# Editing a minibinder against a Streptomyces STAS domain protein

The target is a STAS domain-containing protein from Streptomyces, possibly a single domain of it.

Target sequence: MDSVEQPIVLELGDRITPADVPLLCARLRRHTAADDGTGREVVCDAGRLAVADLTAVNAVARLRLTARRLGRELRLVNAGPELLALLALVGLDDGDPGWPAPVSPRS

Starting binder, 76 residues: PSPEEQIREIAKNHLQLPKEGVDYYKALDAIFRIIGLLVKMGVSSREELREELKKYMHPDDVDLIFEFLREARGGN

Backbone model:
Amino acid sequence: MDSVEQPIVLELGDRITPADVPLLCARLRRHTAADDGTGREVVCDAGRLAVADLTAVNAVARLRLTARRLGRELRLVNAGPELLALLALVGLDDGDPGWPAPVSPRS
Amino acid sequence: PSPEEQIREIAKNHLQLPKEGVDYYKALDAIFRIIGLLVKMGVSSREELREELKKYMHPDDVDLIFEFLREARGGN
Repeated sequence: MDSVEQPIVLELGDRITPADVPLLCARLRRHTAADDGTGREVVCDAGRLAVADLTAVNAVARLRLTARRLGRELRLVNAGPELLALLALVGLDDGDPGWPAPVSPRS
Repeated sequence: PSPEEQIREIAKNHLQLPKEGVDYYKALDAIFRIIGLLVKMGVSSREELREELKKYMHPDDVDLIFEFLREARGGN
């Protein structure tokens, strides 16, 4: 029996405005409700993002928190170097050892 | 208004630090508005960001901001 579902993909546009952030979160909630608890992976695709600023970082952070509240982990894919640098600045990049958190016990 | 005045206004009137009962989404919004202004003013590292935030709020509140950002990462 193949119960594999496509991942829930949230594609960031070329530019994120503050108004887009709650809309992206609402879209994630709708997809997980329709998913009926099958455990589909959540993927945030930043491949089209041309303008990487702190609004885009806020979108990633809020989507990650929203997914966690829904029992899922959010994976960011295709992030460009500017977005990755901003995420690292605030400590939101994957596996950043710069914070005194249990997930990064060595540095 | 100057970027410094905008930061002070946000910190006083819009920042709800992650404490009991705080809406994490509103806290993130205010935090990133402040950080965006600091980056526009030339902040480029986490250590610099931490030091600049101390000019606008108590160091304990700065620590709470970084705790909240760590929690938002999902790697607690």

The site is largely helical. Target residues L54, V57, A61, L65, L89, V90 and L92 offer hydrophobic surface, while R62, R64, R68 and R69 bring positive charge. The binder meets it with helices 2, 3 and 4.

All structures and binding effects here come from computation, not measurement. Each trial edits the current lead, the best binder so far, and is compared with it.

## Trial 1: A72M+G75Y

Is A72M+G75Y likely to gain or lose affinity?

Prediction: Likely to gain. On binder helix 4, A72 only grazes the target, whereas the longer methionine packs against target A61. The binder's new loop tyrosine brushes target D96, which loses its salt bridge to binder R46. Neither edit can be credited alone, and both carry forward.

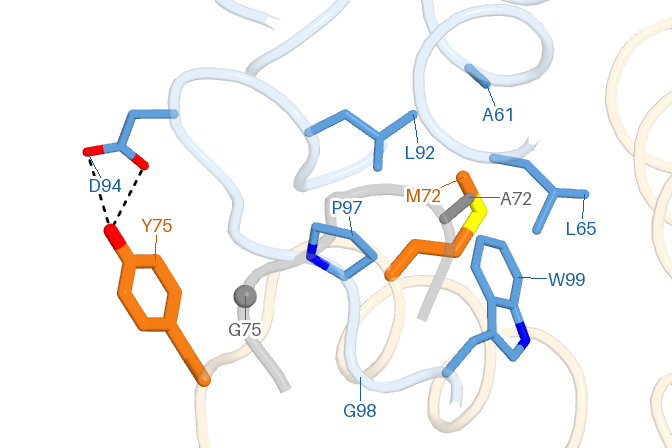
A72M+G75Y near target A61, L65 and L92, with old side chains gray, new ones orange and target residues blue. Throughout, dashed lines are the polar contacts of just the one model drawn; the text goes by what most predictions agree on, which may be fewer bonds.

## Trial 2: F68I+M72Y

Suppose F68I+M72Y is present. Is this a poorer binder?

Prediction: Yes, a poorer one. Binder F68 has no lasting target contact, while M72 rests on target A61. The variant has no reliable pose, so the cause is unclear, and neither edit is kept.

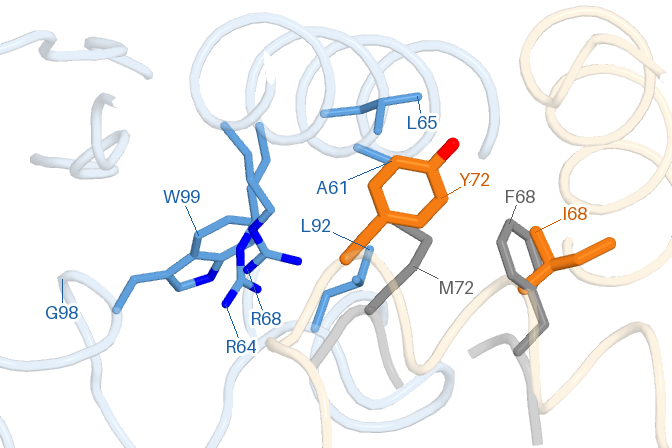
F68I+M72Y near target A61, R64 and L65.

## Trial 3: Y25Q

Imagine the current lead with only Y25Q changed. How does its affinity compare?

Prediction: Lower. On binder helix 2, Y25 lies against target R62 and L65 and hydrogen-bonds to T66. Glutamine hydrogen-bonds to target R62 and T66 but gives up L65, and the added neutral bond may not repay that lost packing. The current lead stays.

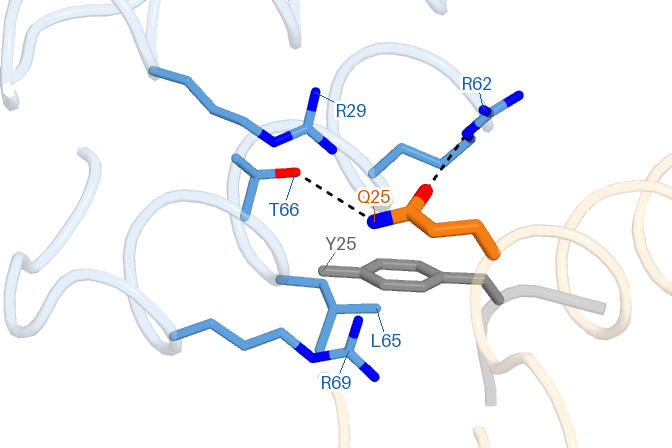
Y25Q beside target R62, L65 and T66.

## Trial 4: M72V

Is M72V bad news for binding?

Prediction: No, good news: binding rises. Valine keeps methionine's contact with target A61 and adds L65 and L92, while the backbones of binder V72 and R73 gain hydrogen bonds to target R68. The compact, branched side chain may let helix 4 sit more snugly. M72V carries forward.

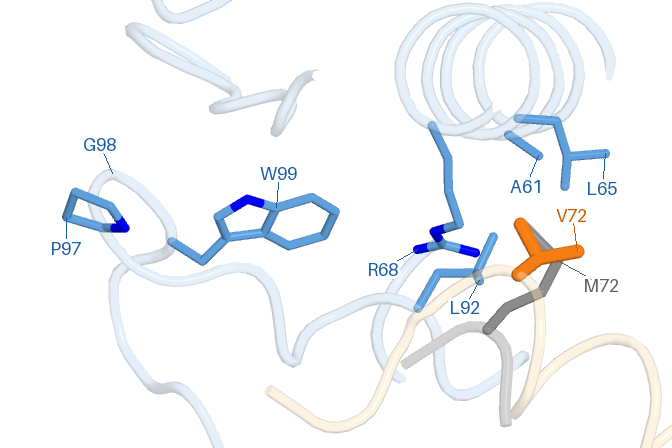
M72V among target A61, L65, R68 and L92.

## Trial 5: D29Y

What does D29Y do to affinity?

Prediction: Lowers it sharply. On binder helix 2, D29 skims target N58. Tyrosine reaches target P18 instead, and binder L49 loses its packing against target L89. A bulky, uncharged ring may suit this arginine-rich site less well than aspartate, which stays.

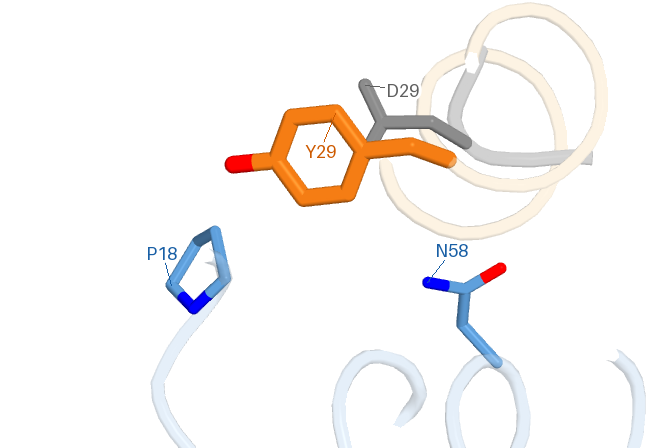
D29Y with target P18 and N58.

## Trial 6: L28P

Is L28P likely to gain or lose affinity?

Prediction: Likely to lose a great deal. Binder L28 nestles against target A61 and R62, and the variant cannot be placed with confidence. Proline lacks a backbone amide hydrogen and probably distorts helix 2. Leucine stays.

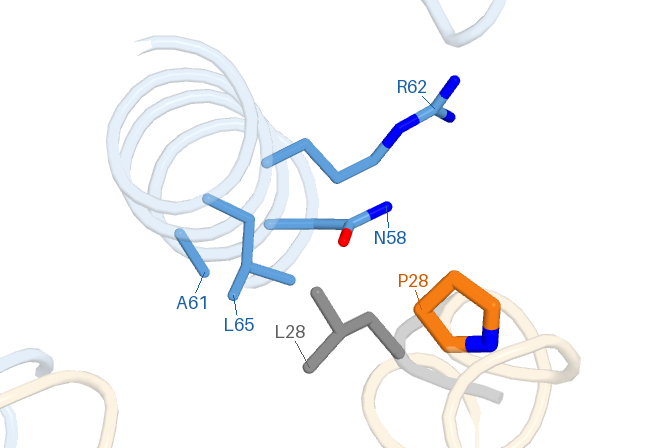
L28P laid onto the earlier pose, near target A61 and R62.

## Trial 7: R46G+G74L

Suppose the binder carries R46G+G74L. Does it bind more poorly?

Prediction: Yes, far more poorly. On binder helix 3, R46 hydrogen-bonds to the backbone of target A88 and L89, while binder G74 grazes target R68. Glycine has no side chain to offer such bonds, but with paired edits and no dependable pose, blame is uncertain. Both are dropped.

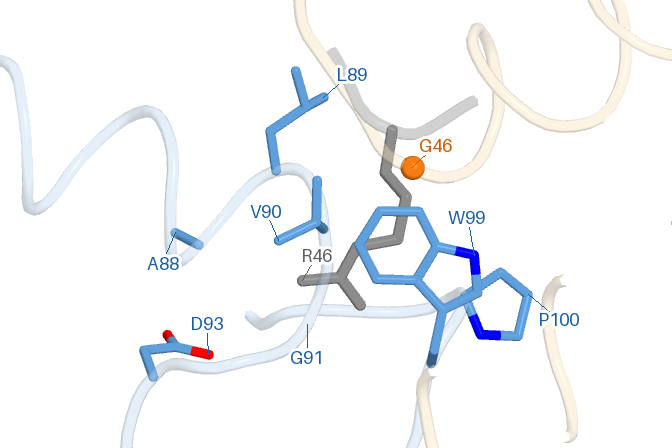
R46G beside target A88 and L89.

## Trial 8: D29H

Imagine a version differing only by D29H. How does its affinity compare?

Prediction: Lower than the current lead's. Histidine, like aspartate, only brushes target N58. Target L89 loses its hydrogen bond from binder R46, which now packs there in place of binder L49. Those changes or the missing negative charge may be responsible. Aspartate stays.

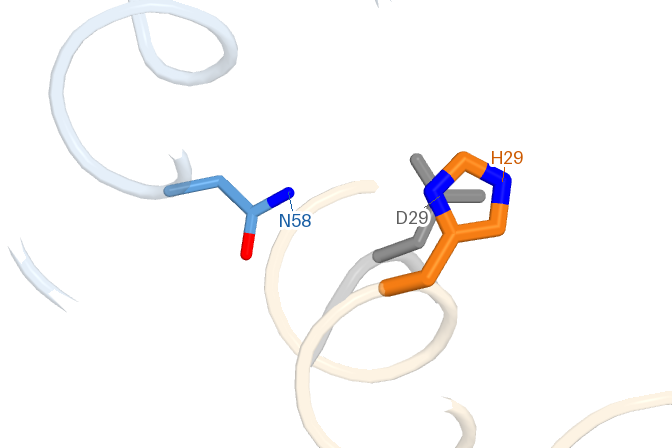
D29H beside target N58.

## Trial 9: F32E

Is F32E bad news for binding?

Prediction: Yes, binding suffers badly. From binder helix 2, F32 covers target L54, V57, N58, A61 and V90. Glutamate yields no trustworthy pose, plausibly because burying a charge in this mostly hydrophobic patch is costly. Phenylalanine stays.

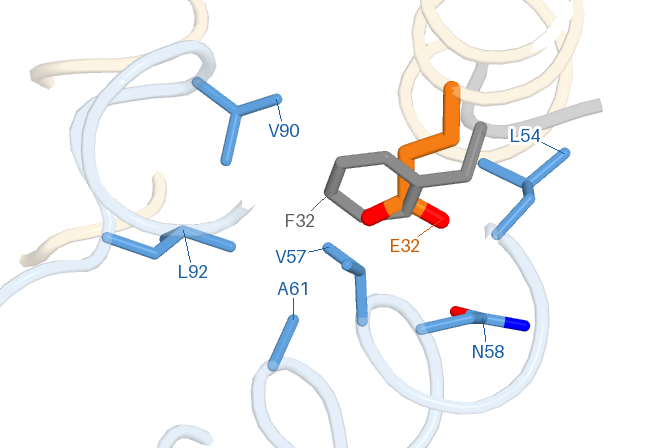
F32E among target L54, V57, A61 and V90.

## Trial 10: Y25D

What does Y25D do to affinity?

Prediction: Raises it greatly. Aspartate gives up tyrosine's contacts with target L65 and T66, still lies against R62, and forms salt bridges with target R62 and R69. Since neutral glutamine fares worse than tyrosine, charge pairing is the likely reason. Y25D carries forward.

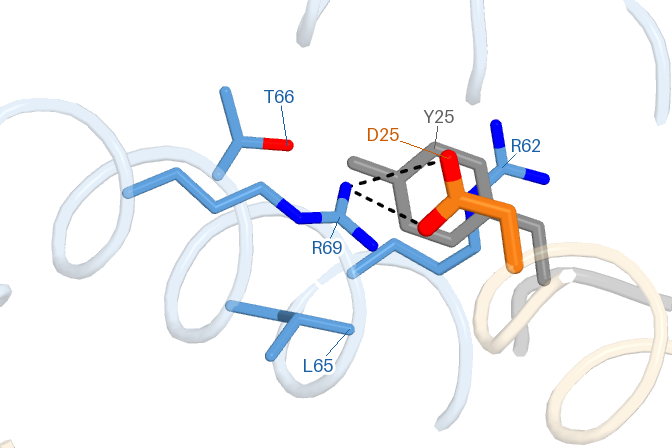
Y25D with target R62, L65, T66 and R69.

## Trial 11: D25Y+L28F

Is D25Y+L28F likely to gain or lose affinity?

Prediction: Likely to lose heavily. Binder F28 adds target N58 and L65 to leucine's contacts, but binder position 25 trades its salt bridges for a hydrogen bond to target T66. The lost charge probably matters, though the effect of L28F alone is unknown. Neither edit is kept.

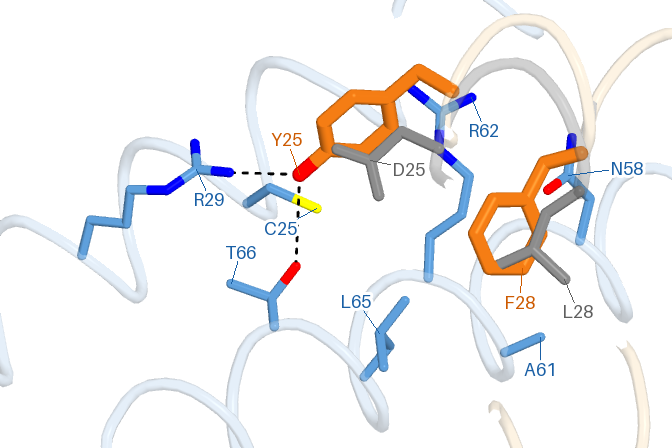
D25Y+L28F near target N58, R62, L65 and T66.

## Trial 12: S45M

Suppose S45M is present. Is this a poorer binder?

Prediction: Yes, a much poorer one. Binder S45, in the loop before helix 3, lightly touches target L89. Methionine finds no stable contact, the pose moves, and binder D25 loses its salt bridge to target R62. The effect appears indirect, and serine stays.

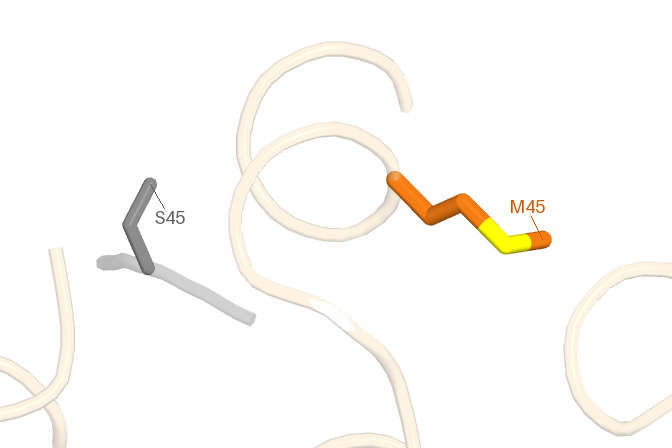
S45M, with the old binder laid onto the new pose.

## Trial 13: S45V

Imagine S45V as the only change. How does affinity compare?

Prediction: Far lower. No convincing pose emerges, and serine's faint contact with target L89 hardly explains why. Serine often caps the start of a helix, a role that valine and methionine would both fill poorly. The current lead stays.

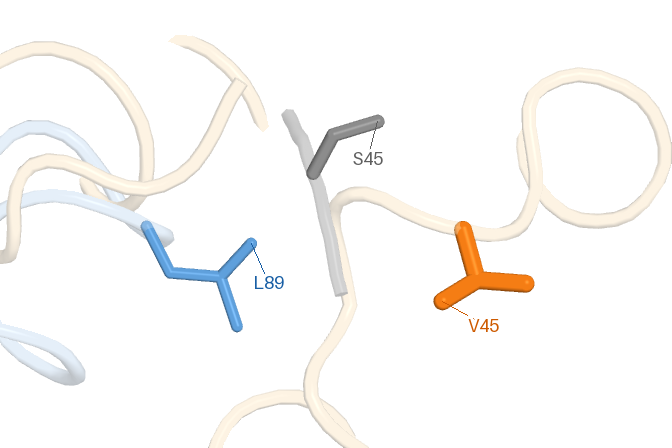
S45V laid onto the earlier pose, near target L89.

## Trial 14: R46T

Is R46T bad news for binding?

Prediction: No, it is roughly neutral. Threonine loses arginine's hydrogen bond to the backbone of target A88 but keeps the one to L89, and binder V39 picks up target L54. A small hydroxyl donor seems sufficient, though the current lead retains arginine.

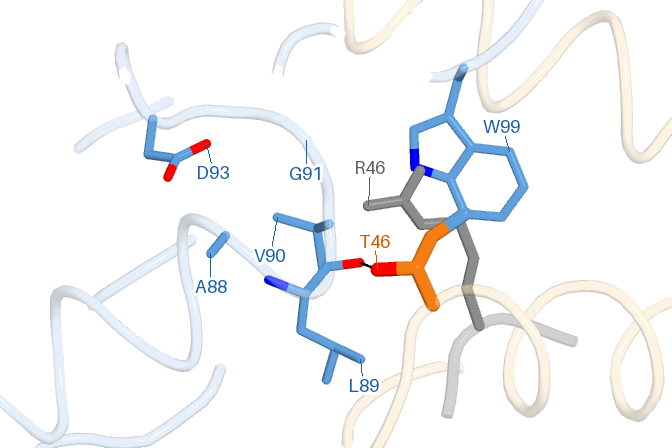
R46T beside target A88 and L89.

## Trial 15: I35L

What does I35L do to affinity?

Prediction: Leaves it about unchanged. Either side chain reaches from binder helix 2 to target L54 and V90, suggesting that hydrophobic bulk matters more here than branching. Isoleucine stays.

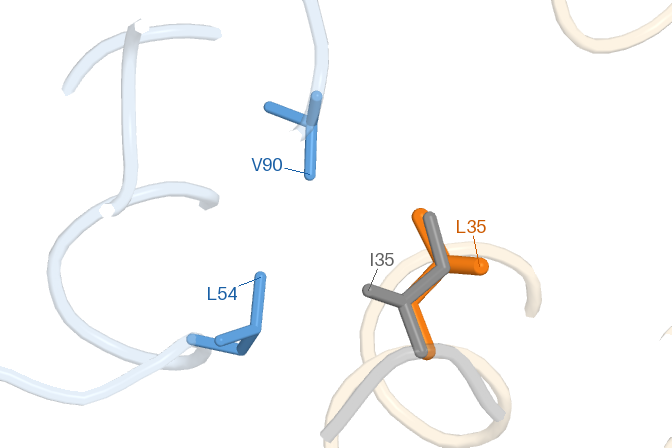
I35L with target L54 and V90.

## Trial 16: E71P

Is E71P likely to gain or lose affinity?

Prediction: Likely to lose a lot. The backbone of binder E71 hydrogen-bonds to target R68, whereas proline merely skims target G91 and D93 in a shifted pose. Binder V72 also loses target A61, R68 and L92. Proline probably deforms helix 4, and it is dropped.

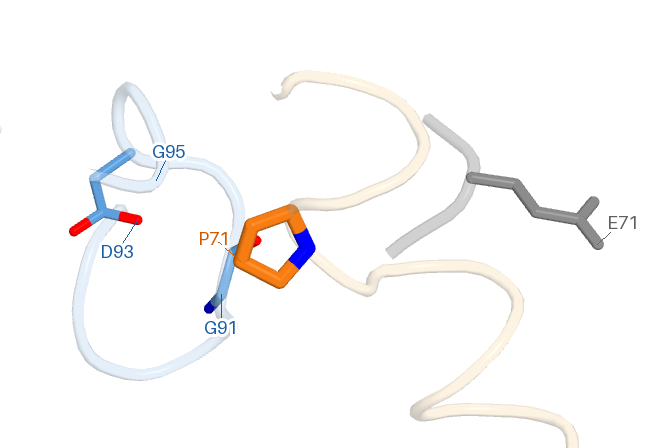
E71P near target G91 and D93, with the old binder laid onto the new pose.

## Trial 17: R46I

Suppose the binder carries R46I. Does it bind more poorly?

Prediction: Yes, much more poorly. Isoleucine rests against target L89 without arginine's hydrogen bonds, and binder D25 loses its salt bridge to target R69. Since the similarly branched threonine is tolerated, the missing donor is a likely cause. Arginine stays.

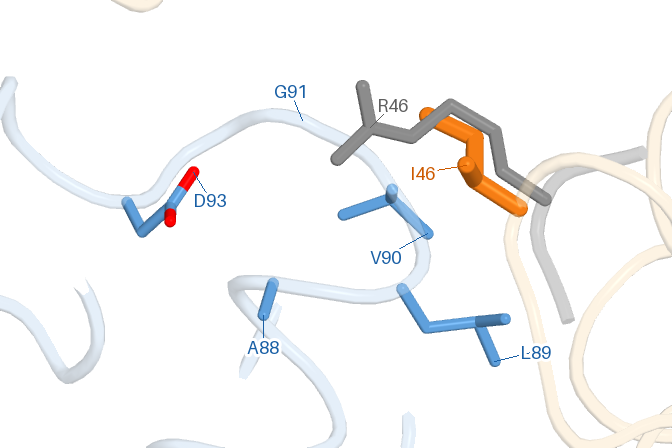
R46I beside target A88 and L89.

## Trial 18: R46W+L69F

Imagine the current lead with R46W+L69F. How does its affinity compare?

Prediction: Much lower. Tryptophan swaps arginine's hydrogen bonds for packing against target V90, while binder position 69, on helix 4, still only grazes the target. The binder repositions, separating its D25 from target R69 and its L28 from target A61. Either bulky ring could be responsible, and neither is kept.

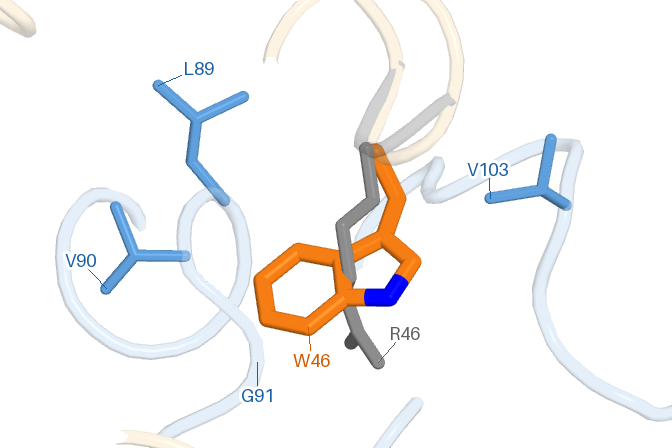
R46W near target L89 and V90, with the old binder laid onto the new pose.

## Trial 19: Y75G

Is Y75G bad news for binding?

Prediction: No, binding is about the same. Neither residue holds a target contact from this binder loop, so the tyrosine from trial 1 appears dispensable in the current lead. It stays, since glycine offers no clear gain.

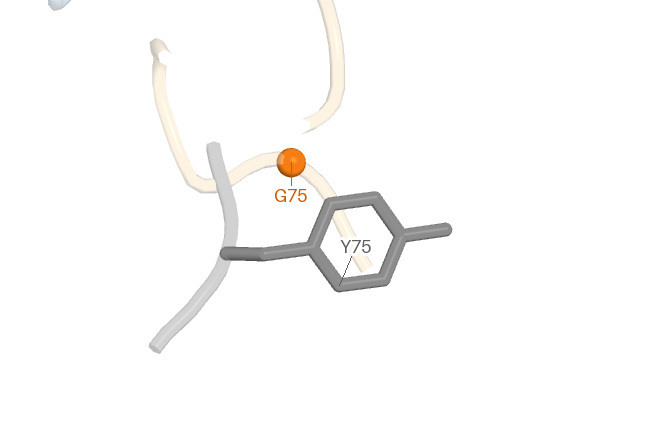
Y75G, with the old binder laid onto the new pose.

## The final design

The best design is the starting binder with Y25D+A72V+G75Y. It is predicted to bind far better than the start, with a confidently modelled interface.

Final sequence: PSPEEQIREIAKNHLQLPKEGVDYDKALDAIFRIIGLLVKMGVSSREELREELKKYMHPDDVDLIFEFLREVRGYN

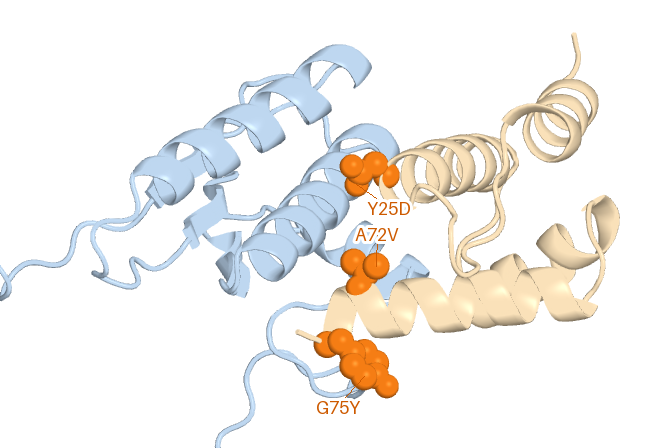
The final complex, with the target pale blue, the binder pale orange and side chains that differ from the start as orange spheres.

## What does this target want from a binder?

The predictions favor a hydrophobic face on binder helix 2: L28 against target A61 and R62, F32 over the patch around target V57, and isoleucine or leucine at 35 against target L54 and V90. On helix 4, they prefer compact valine to methionine at 72, with the neighboring backbone hydrogen-bonded to target R68.

They also favor aspartate at binder positions 25 and 29. In the final model, D25 pairs with target R62 and R69, while D29 hydrogen-bonds to target N58 and forms a salt bridge with R62. Binder position 46 does best with a donor, arginine or threonine, for the target backbone at L89, and position 45 with serine.

The predictions argue against proline at binder position 28 or 71, glutamate at 32, tyrosine or histidine at 29, and hydrophobic replacements at 45 or 46.